Biochemist: A tyrosine, on a helix shared with several acidic residues, marks the site on our target, a plasmid maintenance system killer protein from the Terrabacteria group.

The target sequence: MAFERQAYKRLDILEAAPNKEALMQLPSNRFEALSGDRKGQYSIRINNKWRICFNWPDDSPTPFNIEIVDYH

The starting nanobody: QVQLVESGGGLVQAGDSLRLSCAASGRTSRTQAMAWFRQAPGKEREFVAAIGLSSGSTYYADSVRGRFTISKDNAKNTVNLRMNSLKSEDTAIYYCAAGRAIVRDGVQPPSLMEYWGQGTQVTVSS

Structure prediction before any mutation:
């Protein structure tokens, strides 16, 4: 229940953002650019355990490949 | 606004194969995942398989891995579940579901699925 509510809140924030720069401006997102085999992906925080990962290249109007990941 | 209709269920013998289909209508760019769940009598609904609609990534419950294959046809807005080597414990109502995100490398919680089909019965006799 709490995870679902937290996840939907963060998904709403992602969907409402006009670009990834807007995500960076909200500190609770804890926005990160990913590296290594996930280079080109970004993440925003759901809680201490979970994040939302996605692709958002500069020429895309919306994010895609939206996944919830366990952040070790 | 998103409607899901399952088809392909039926009565089969152990060892048989079945193919389930899920037709989606009203699907939006917001829909990022589709999944199959199942529920046997007296049990909780359990995750079977999921596919990311953008990435094509697939995930399976341990109990079906190697026997079931989920696939998508974006042109037809359908998701399919090919079920091989069916066992009596596969007997259940199978539900198609759609959600806004997929959990990477894991079981998909039913609570992350926004839309559900009405289900199709699969019965596997021994």
């Amino acid at each position: 229940m709490a995870f679902e509510r937290q996840a939907y809140k963060r998904l709403d924030i992602l969907e409402a953002a006009p670009n990834k720069e807007a995500l960076m401006q909200l500190p609770s997102n804890r926005f990160e650019a990913l590296s290594g085999d996930r280079k080109g992906q970004y993440s925003i925080r759901i809680n201490n355990k979970w994040r939302i990962c996605f692709n958002w290249p500069d020429d895309s109007p919306t994010p895609f490949n939206i996944e919830i990941v366990d952040y070790h | 606004q998103v409607q899901l209709v399952e088809s392909g269920g039926g009565l089969v013998q152990a060892g048989d194969s079945l193919r389930l289909s899920c037709a989606a209508s009203g699907r939006t760019s917001r829909t990022q995942a589709m999944a199959w769940f199942r529920q046997a009598p007296g049990k909780e609904r359990e995750f079977v398989a999921a596919i990311g609609l953008s990435s094509g990534s697939t995930y399976y419950a341990d109990s079906v891995r190697g026997r079931f294959t989920i696939s998508k046809d974006n042109a037809k807005n359908t998701v399919n579940l090919r079920m091989n080597s069916l066992k009596s414990e596969d007997t259940a109502i199978y539900y198609c579901a759609a959600g806004r995100a997929i959990v990477r490398d894991g079981v998909q919680p039913p609570s992350l699925m926004e839309y559900w089909g009405q289900g199709t019965q699969v019965t596997v006799s021994s």

Structural biologist: Every structure and binding change here comes from computation, and none has been observed. Numbering runs sequentially along each chain, with no antibody scheme. The nanobody's CDR3 lies against that helix, which carries the tyrosine Y8, and pairs with the target's strand around I68.

Biochemist: The first round changes Y to M at position 59, R to S at 104 and L to I at 112. Is binding impaired?

Structural biologist: Yes, it is predicted to be impaired, so the starting design stays. In CDR2, M59 lacks the tyrosine's hydrogen bond to target E67. In CDR3, S104 trades a salt bridge to E67 for a hydrogen bond, and I112 loses target F3. Any of these could contribute.

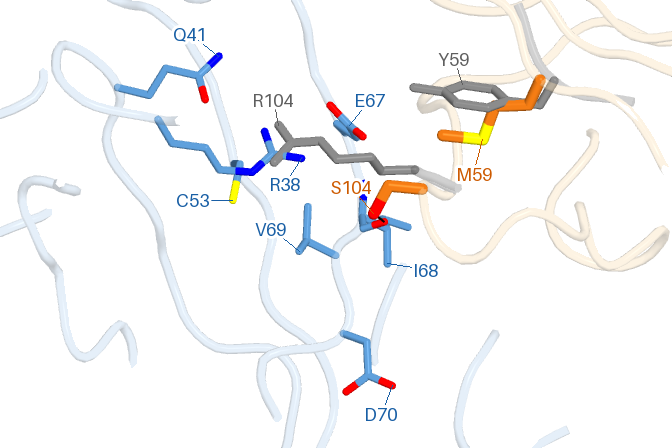
Mutations at 104 (R to S) and 59 (Y to M) near target E67, I68 and V69, with old side chains gray, new ones orange and target residues blue. The close-ups each come from a single predicted structure, whose polar contacts are dashed; the description keeps to bonds found in a majority of the models.

Biochemist: Does S to N at position 54, with I to L at 102, make a better binder?

Structural biologist: No, the predictions are on par, and neither is kept. N54 only grazes target N65, where serine made a hydrogen bond. L102 stops packing against target E67 but extends its backbone pairing from I68 to I66, perhaps compensating.

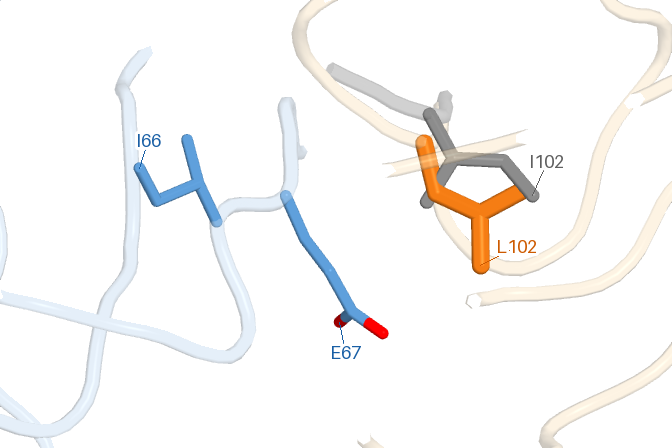
I to L at position 102, beside target I66 and E67.

Biochemist: Would S to N at position 54 be worth keeping with R to N at 100?

Structural biologist: No, predicted binding declines sharply, with no reliable bound structure. In CDR3, R100 formed salt bridges with target D12 and E15 and lay against Y8 and L11. Short, neutral asparagine is the likelier culprit there, since N54 was tolerated in the previous pairing.

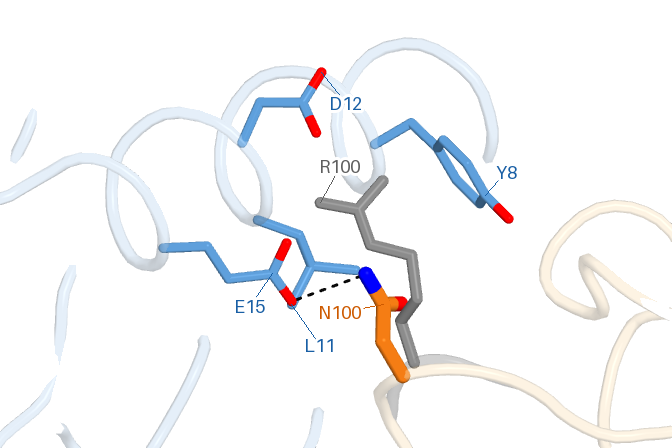
R to N at position 100, with target Y8, L11, D12 and E15.

Biochemist: What happens with G to N at position 52 and S to G at 111?

Structural biologist: Predicted binding increases, making this the best design so far. Where glycine had no stable contact, N52 in CDR2 hydrogen-bonds to target N65 and E67, as suits an amide that both donates and accepts. G111 in CDR3 gives up target E4 but retains its backbone bond to Y8. The new bonds plausibly help, though neither mutation is isolated.

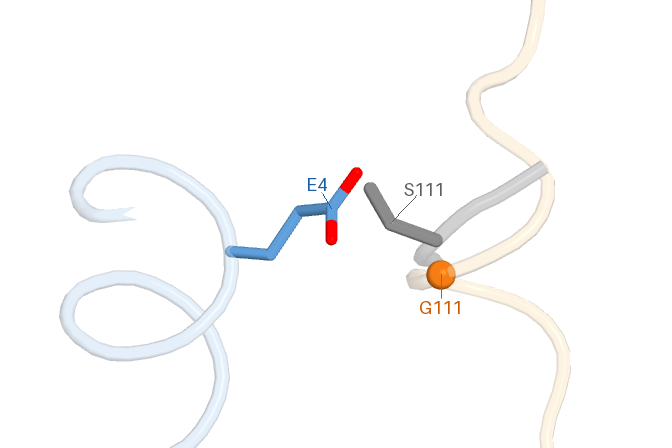
S to G at position 111, near target E4.

Biochemist: Is binding impaired by S to T at position 54 and R to K at 100?

Structural biologist: Yes, severely in the model, so both are dropped. T54 preserves serine's contacts. K100 keeps the salt bridges but no longer rests against target Y8 and L11, suggesting that arginine's length and flat guanidinium offer something beyond charge.

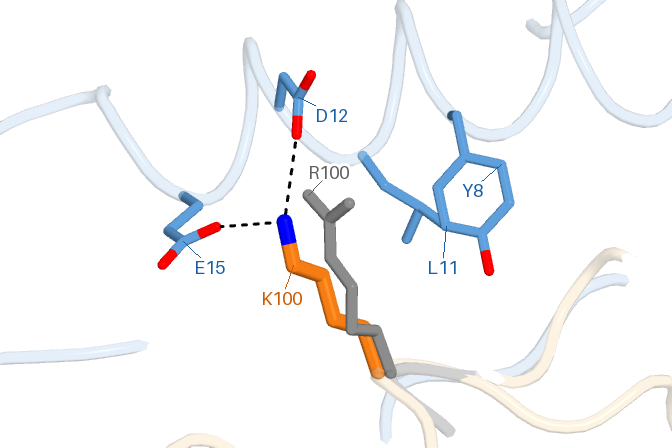
R to K at position 100, with target Y8, L11, D12 and E15.

Biochemist: Does R to N at position 100, with G to Y at 111, beat the best design so far?

Structural biologist: No, it is a poorer predicted binder and is discarded. Y111 adds packing against target F3, E4 and Y8, but N100 merely brushes E15 and I66. The added surface apparently cannot replace arginine's salt bridges and packing.

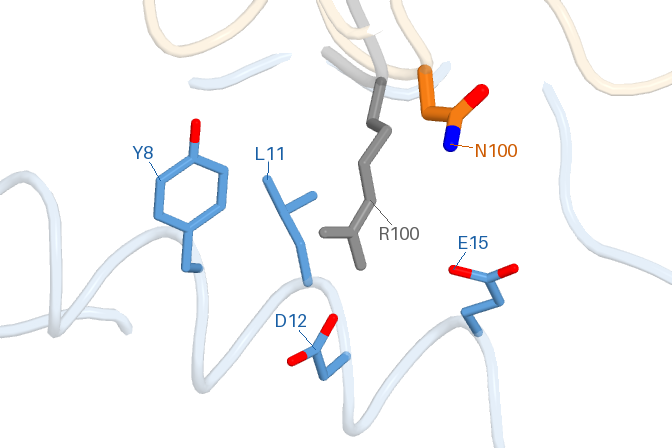
R to N at position 100, shown with target Y8, L11, D12 and E15.

Biochemist: Are Q to N at position 32 and D to S at 105 worth keeping?

Structural biologist: Yes, predicted binding improves, and both carry forward. In CDR1, Q32 bonded to target N65's backbone and packed against I66. The shorter N32 reverses that, bonding to I66's backbone and packing against N65. S105 scarcely reaches target W50, and D105 had no lasting contact. Other contacts, including R104's salt bridge, disappear, so the gain has no clear explanation.

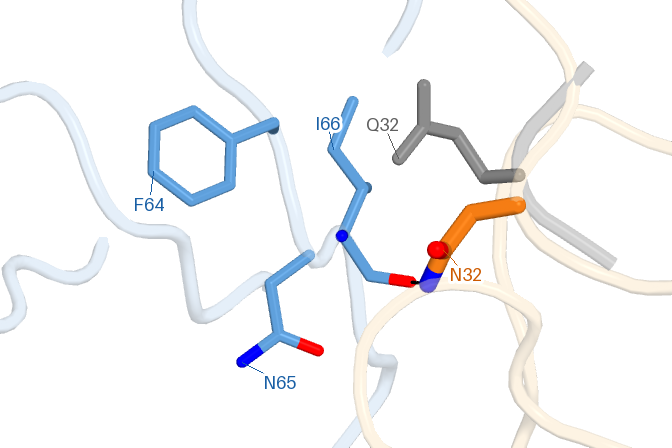
Q to N at position 32, beside target F64, N65 and I66.

Biochemist: What follows from V to N at position 103 and G to L at 111?

Structural biologist: Predicted binding plunges, leaving no trustworthy pose, and neither stays. V103 in CDR3 lay against target W50 and I68, a hydrophobic surface ill suited to an amide. Position 111 has accommodated tyrosine, so bulk alone seems an unlikely cause.

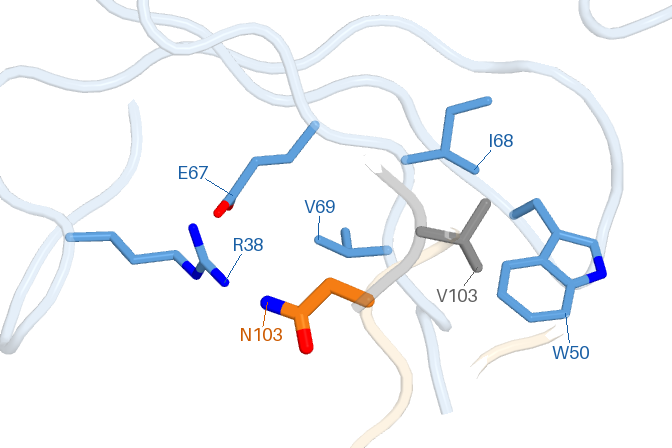
V to N at position 103, near target W50, I68 and V69.

Biochemist: Is binding impaired by R to Y at position 30 and G to Y at 111?

Structural biologist: No, it is preserved in the prediction, though neither is adopted. Y30 in CDR1 still packs against target E15 but cannot form arginine's salt bridge. Y111 adds contact with target F3 and E4, while V103 loses its packing. Gains and losses may cancel.

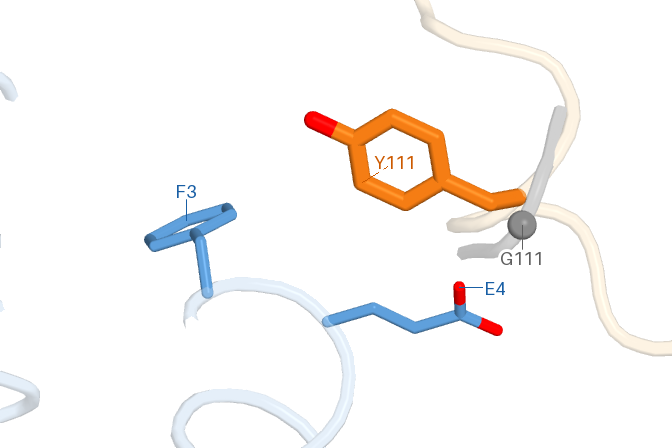
G to Y at position 111, beside target F3 and E4.

Biochemist: Is the version with N to D at position 32 and I to N at 102 a better binder?

Structural biologist: No, it is predicted to be far poorer, lacks a dependable pose and is rejected. Aspartate cannot donate the side-chain hydrogen bond that N32 may offer target I66's backbone. Asparagine also favors strands less than isoleucine, potentially disturbing position 102's pairing with I66 and I68.

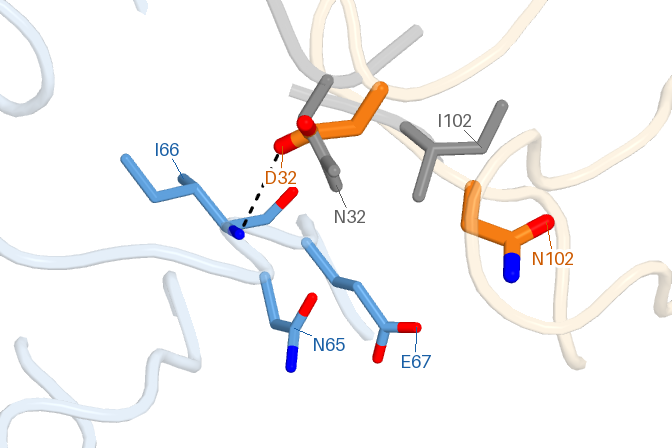
I to N at position 102 and N to D at 32, with target N65, I66 and E67.

Biochemist: Would N to Q at position 32 and P to Y at 109 be worth adopting?

Structural biologist: No, computed binding declines. Q32 returns to bonding target N65's backbone instead of I66's. In CDR3, Y109 packs against target F3, whereas proline only skimmed E4. Together with the earlier opposite swap, this hints that asparagine fits position 32 better, although both rounds include another mutation.

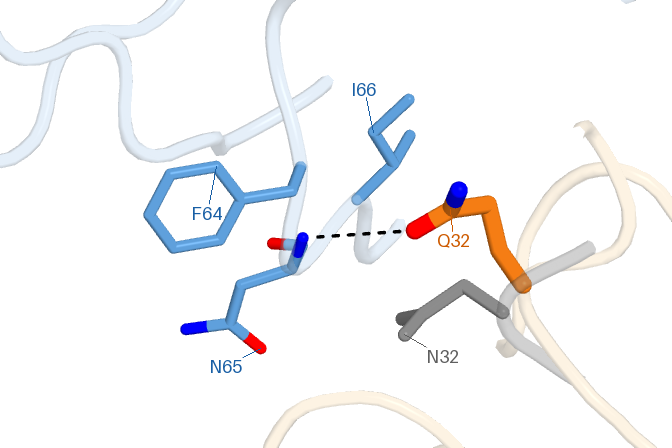
N to Q at position 32, beside target F64, N65 and I66.

Biochemist: What happens with G to D at position 56, I to F at 102 and Q to P at 108?

Structural biologist: Predicted binding increases, and all three join the best design so far. F102 retains isoleucine's backbone pairing and its packing against target E67. Positions 56 and 108 make no persistent target contact before or after. Nearby, A101 gains E67 and R104 recovers its salt bridge, while V103 loses packing. The loop may settle more favorably, but no single mutation can claim credit.

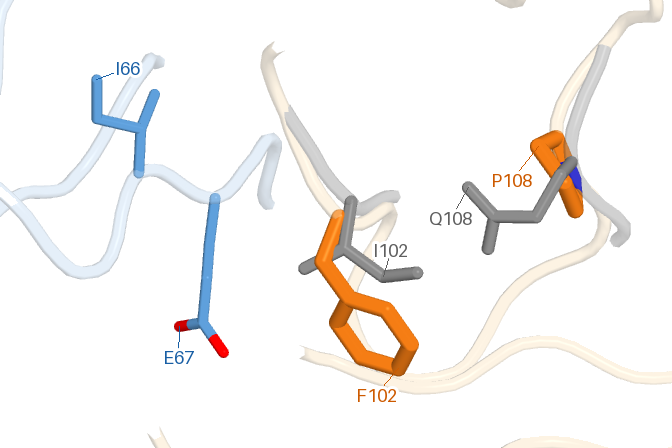
I to F at position 102 and Q to P at 108, with target I66 and E67.

Biochemist: Is binding impaired by R to N at position 100 and F to L at 102?

Structural biologist: Yes, heavily in the prediction, with no convincing complex, so both go. Asparagine again removes the charge facing target D12 and E15. Leucine matched isoleucine in an earlier pairing, but may not substitute for phenylalanine along the target's strand.

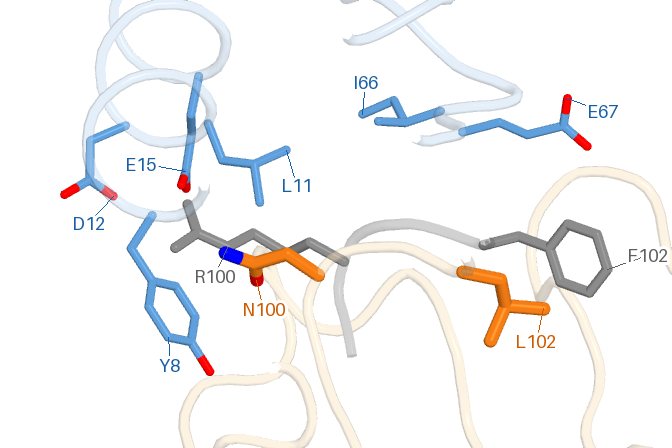
R to N at position 100 and F to L at 102, with target D12, E15, I66 and E67.

Biochemist: Does F to L at position 102, with L to R at 112, give a better binder?

Structural biologist: No, a far poorer one is predicted, its pose uncertain, and it is set aside. L112 nestled against target F3, Y8 and I68, a hydrophobic patch where a charge is probably costly. L102's share remains unresolved.

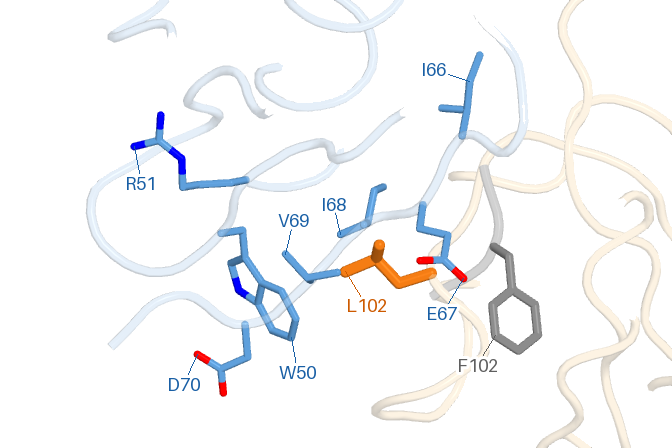
F to L at position 102, with the variant overlaid on the earlier design's pose, near target I66, E67 and I68.

Biochemist: Are R to N at position 30, F to R at 102 and V to M at 103 worth keeping?

Structural biologist: No, modelled binding declines steeply. N30 reduces the salt bridge with target E15 to a hydrogen bond. Yet R102 keeps the backbone pairing, bonds to target N65 and forms a salt bridge with E67, while M103 packs against W50 and I68, which valine hardly reached. These contacts do not explain so large a loss.

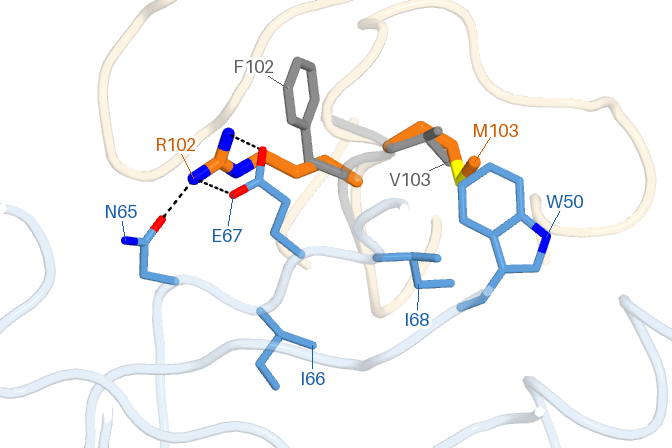
F to R at position 102 and V to M at 103, with target W50, N65, E67 and I68.

Biochemist: What do N to R at position 32 and F to V at 102 do?

Structural biologist: Predicted binding decreases greatly, and neither is retained. R32 gains a salt bridge with target E15, but both it and V102 lose their bonds to I66's backbone. N52 and S54 also lose hydrogen bonds to target N65. The new charge pair seemingly cannot repay that loosening along the strand.

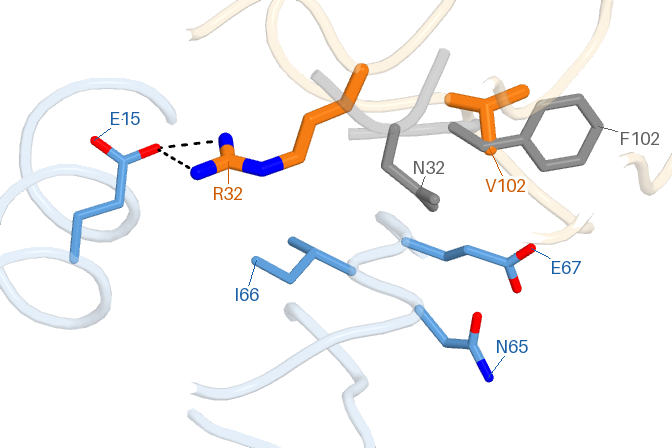
F to V at position 102 and N to R at 32, with target E15, N65, I66 and E67.

Biochemist: Is binding impaired by N to G at position 52, S to D at 54 and R to P at 104?

Structural biologist: Yes, badly in the model, so none stays. G52 forfeits the bonds to target N65 and E67, while D54 keeps serine's contacts. P104 avoids the like charge of target R38 but loses the E67 salt bridge and, lacking a backbone NH, the pairing with I68. Positions 52 and 104 are the likely causes.

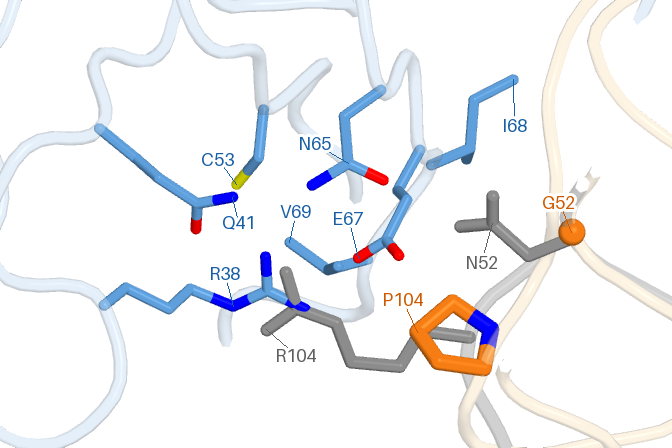
R to P at position 104 and N to G at 52, with target R38, N65, E67 and I68.

Biochemist: Does P to G at position 109, with L to S at 112, beat the best design so far?

Structural biologist: No, predicted binding is far weaker. G109 loses the contact proline now makes with target F3. S112 only grazes E4 and Y8, surrendering leucine's packing on F3, Y8 and I68 and its backbone bond to Y8. Both shrink the cover over the hydrophobic patch, which probably explains the drop.

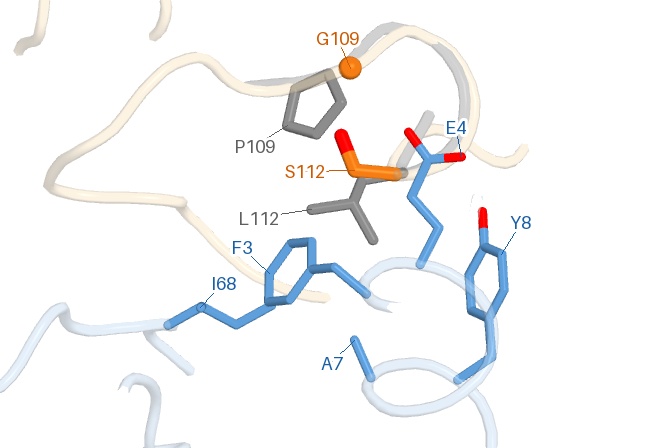
L to S at position 112 and P to G at 109, with target F3, Y8 and I68.

Biochemist: Which design comes out best overall?

Structural biologist: The one from round twelve, carrying N32, N52, D56, F102, S105, P108 and G111. It is predicted to bind far better than the start, with a confidently modelled interface.

Its sequence: QVQLVESGGGLVQAGDSLRLSCAASGRTSRTNAMAWFRQAPGKEREFVAAINLSSDSTYYADSVRGRFTISKDNAKNTVNLRMNSLKSEDTAIYYCAAGRAFVRSGVPPPGLMEYWGQGTQVTVSS

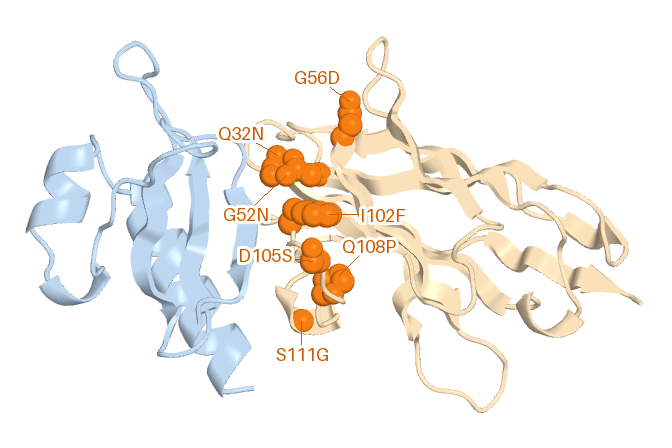
The final complex, with the target pale blue, the binder pale orange and side chains differing from the start as orange spheres.

Biochemist: What does this target want from a binder?

Structural biologist: The predictions favor backbone pairing from binder positions 102 and 104 to target I66 and I68, with phenylalanine at 102 and arginine at 104 reaching E67. They favor arginine at 100 facing target D12 and E15, and leucine at 112 covering F3, Y8 and I68. Small polar side chains, N32, N52 and S54, suit the target's N65 to E67 stretch. Positions 30 and 111 seem more forgiving.

Since mutations come in groups, the cautions are inferences: avoid replacing R100, even with lysine, putting proline at 104, or placing polar or charged side chains at 102, 103 or 112. An extra salt bridge alone does not ensure better predicted binding.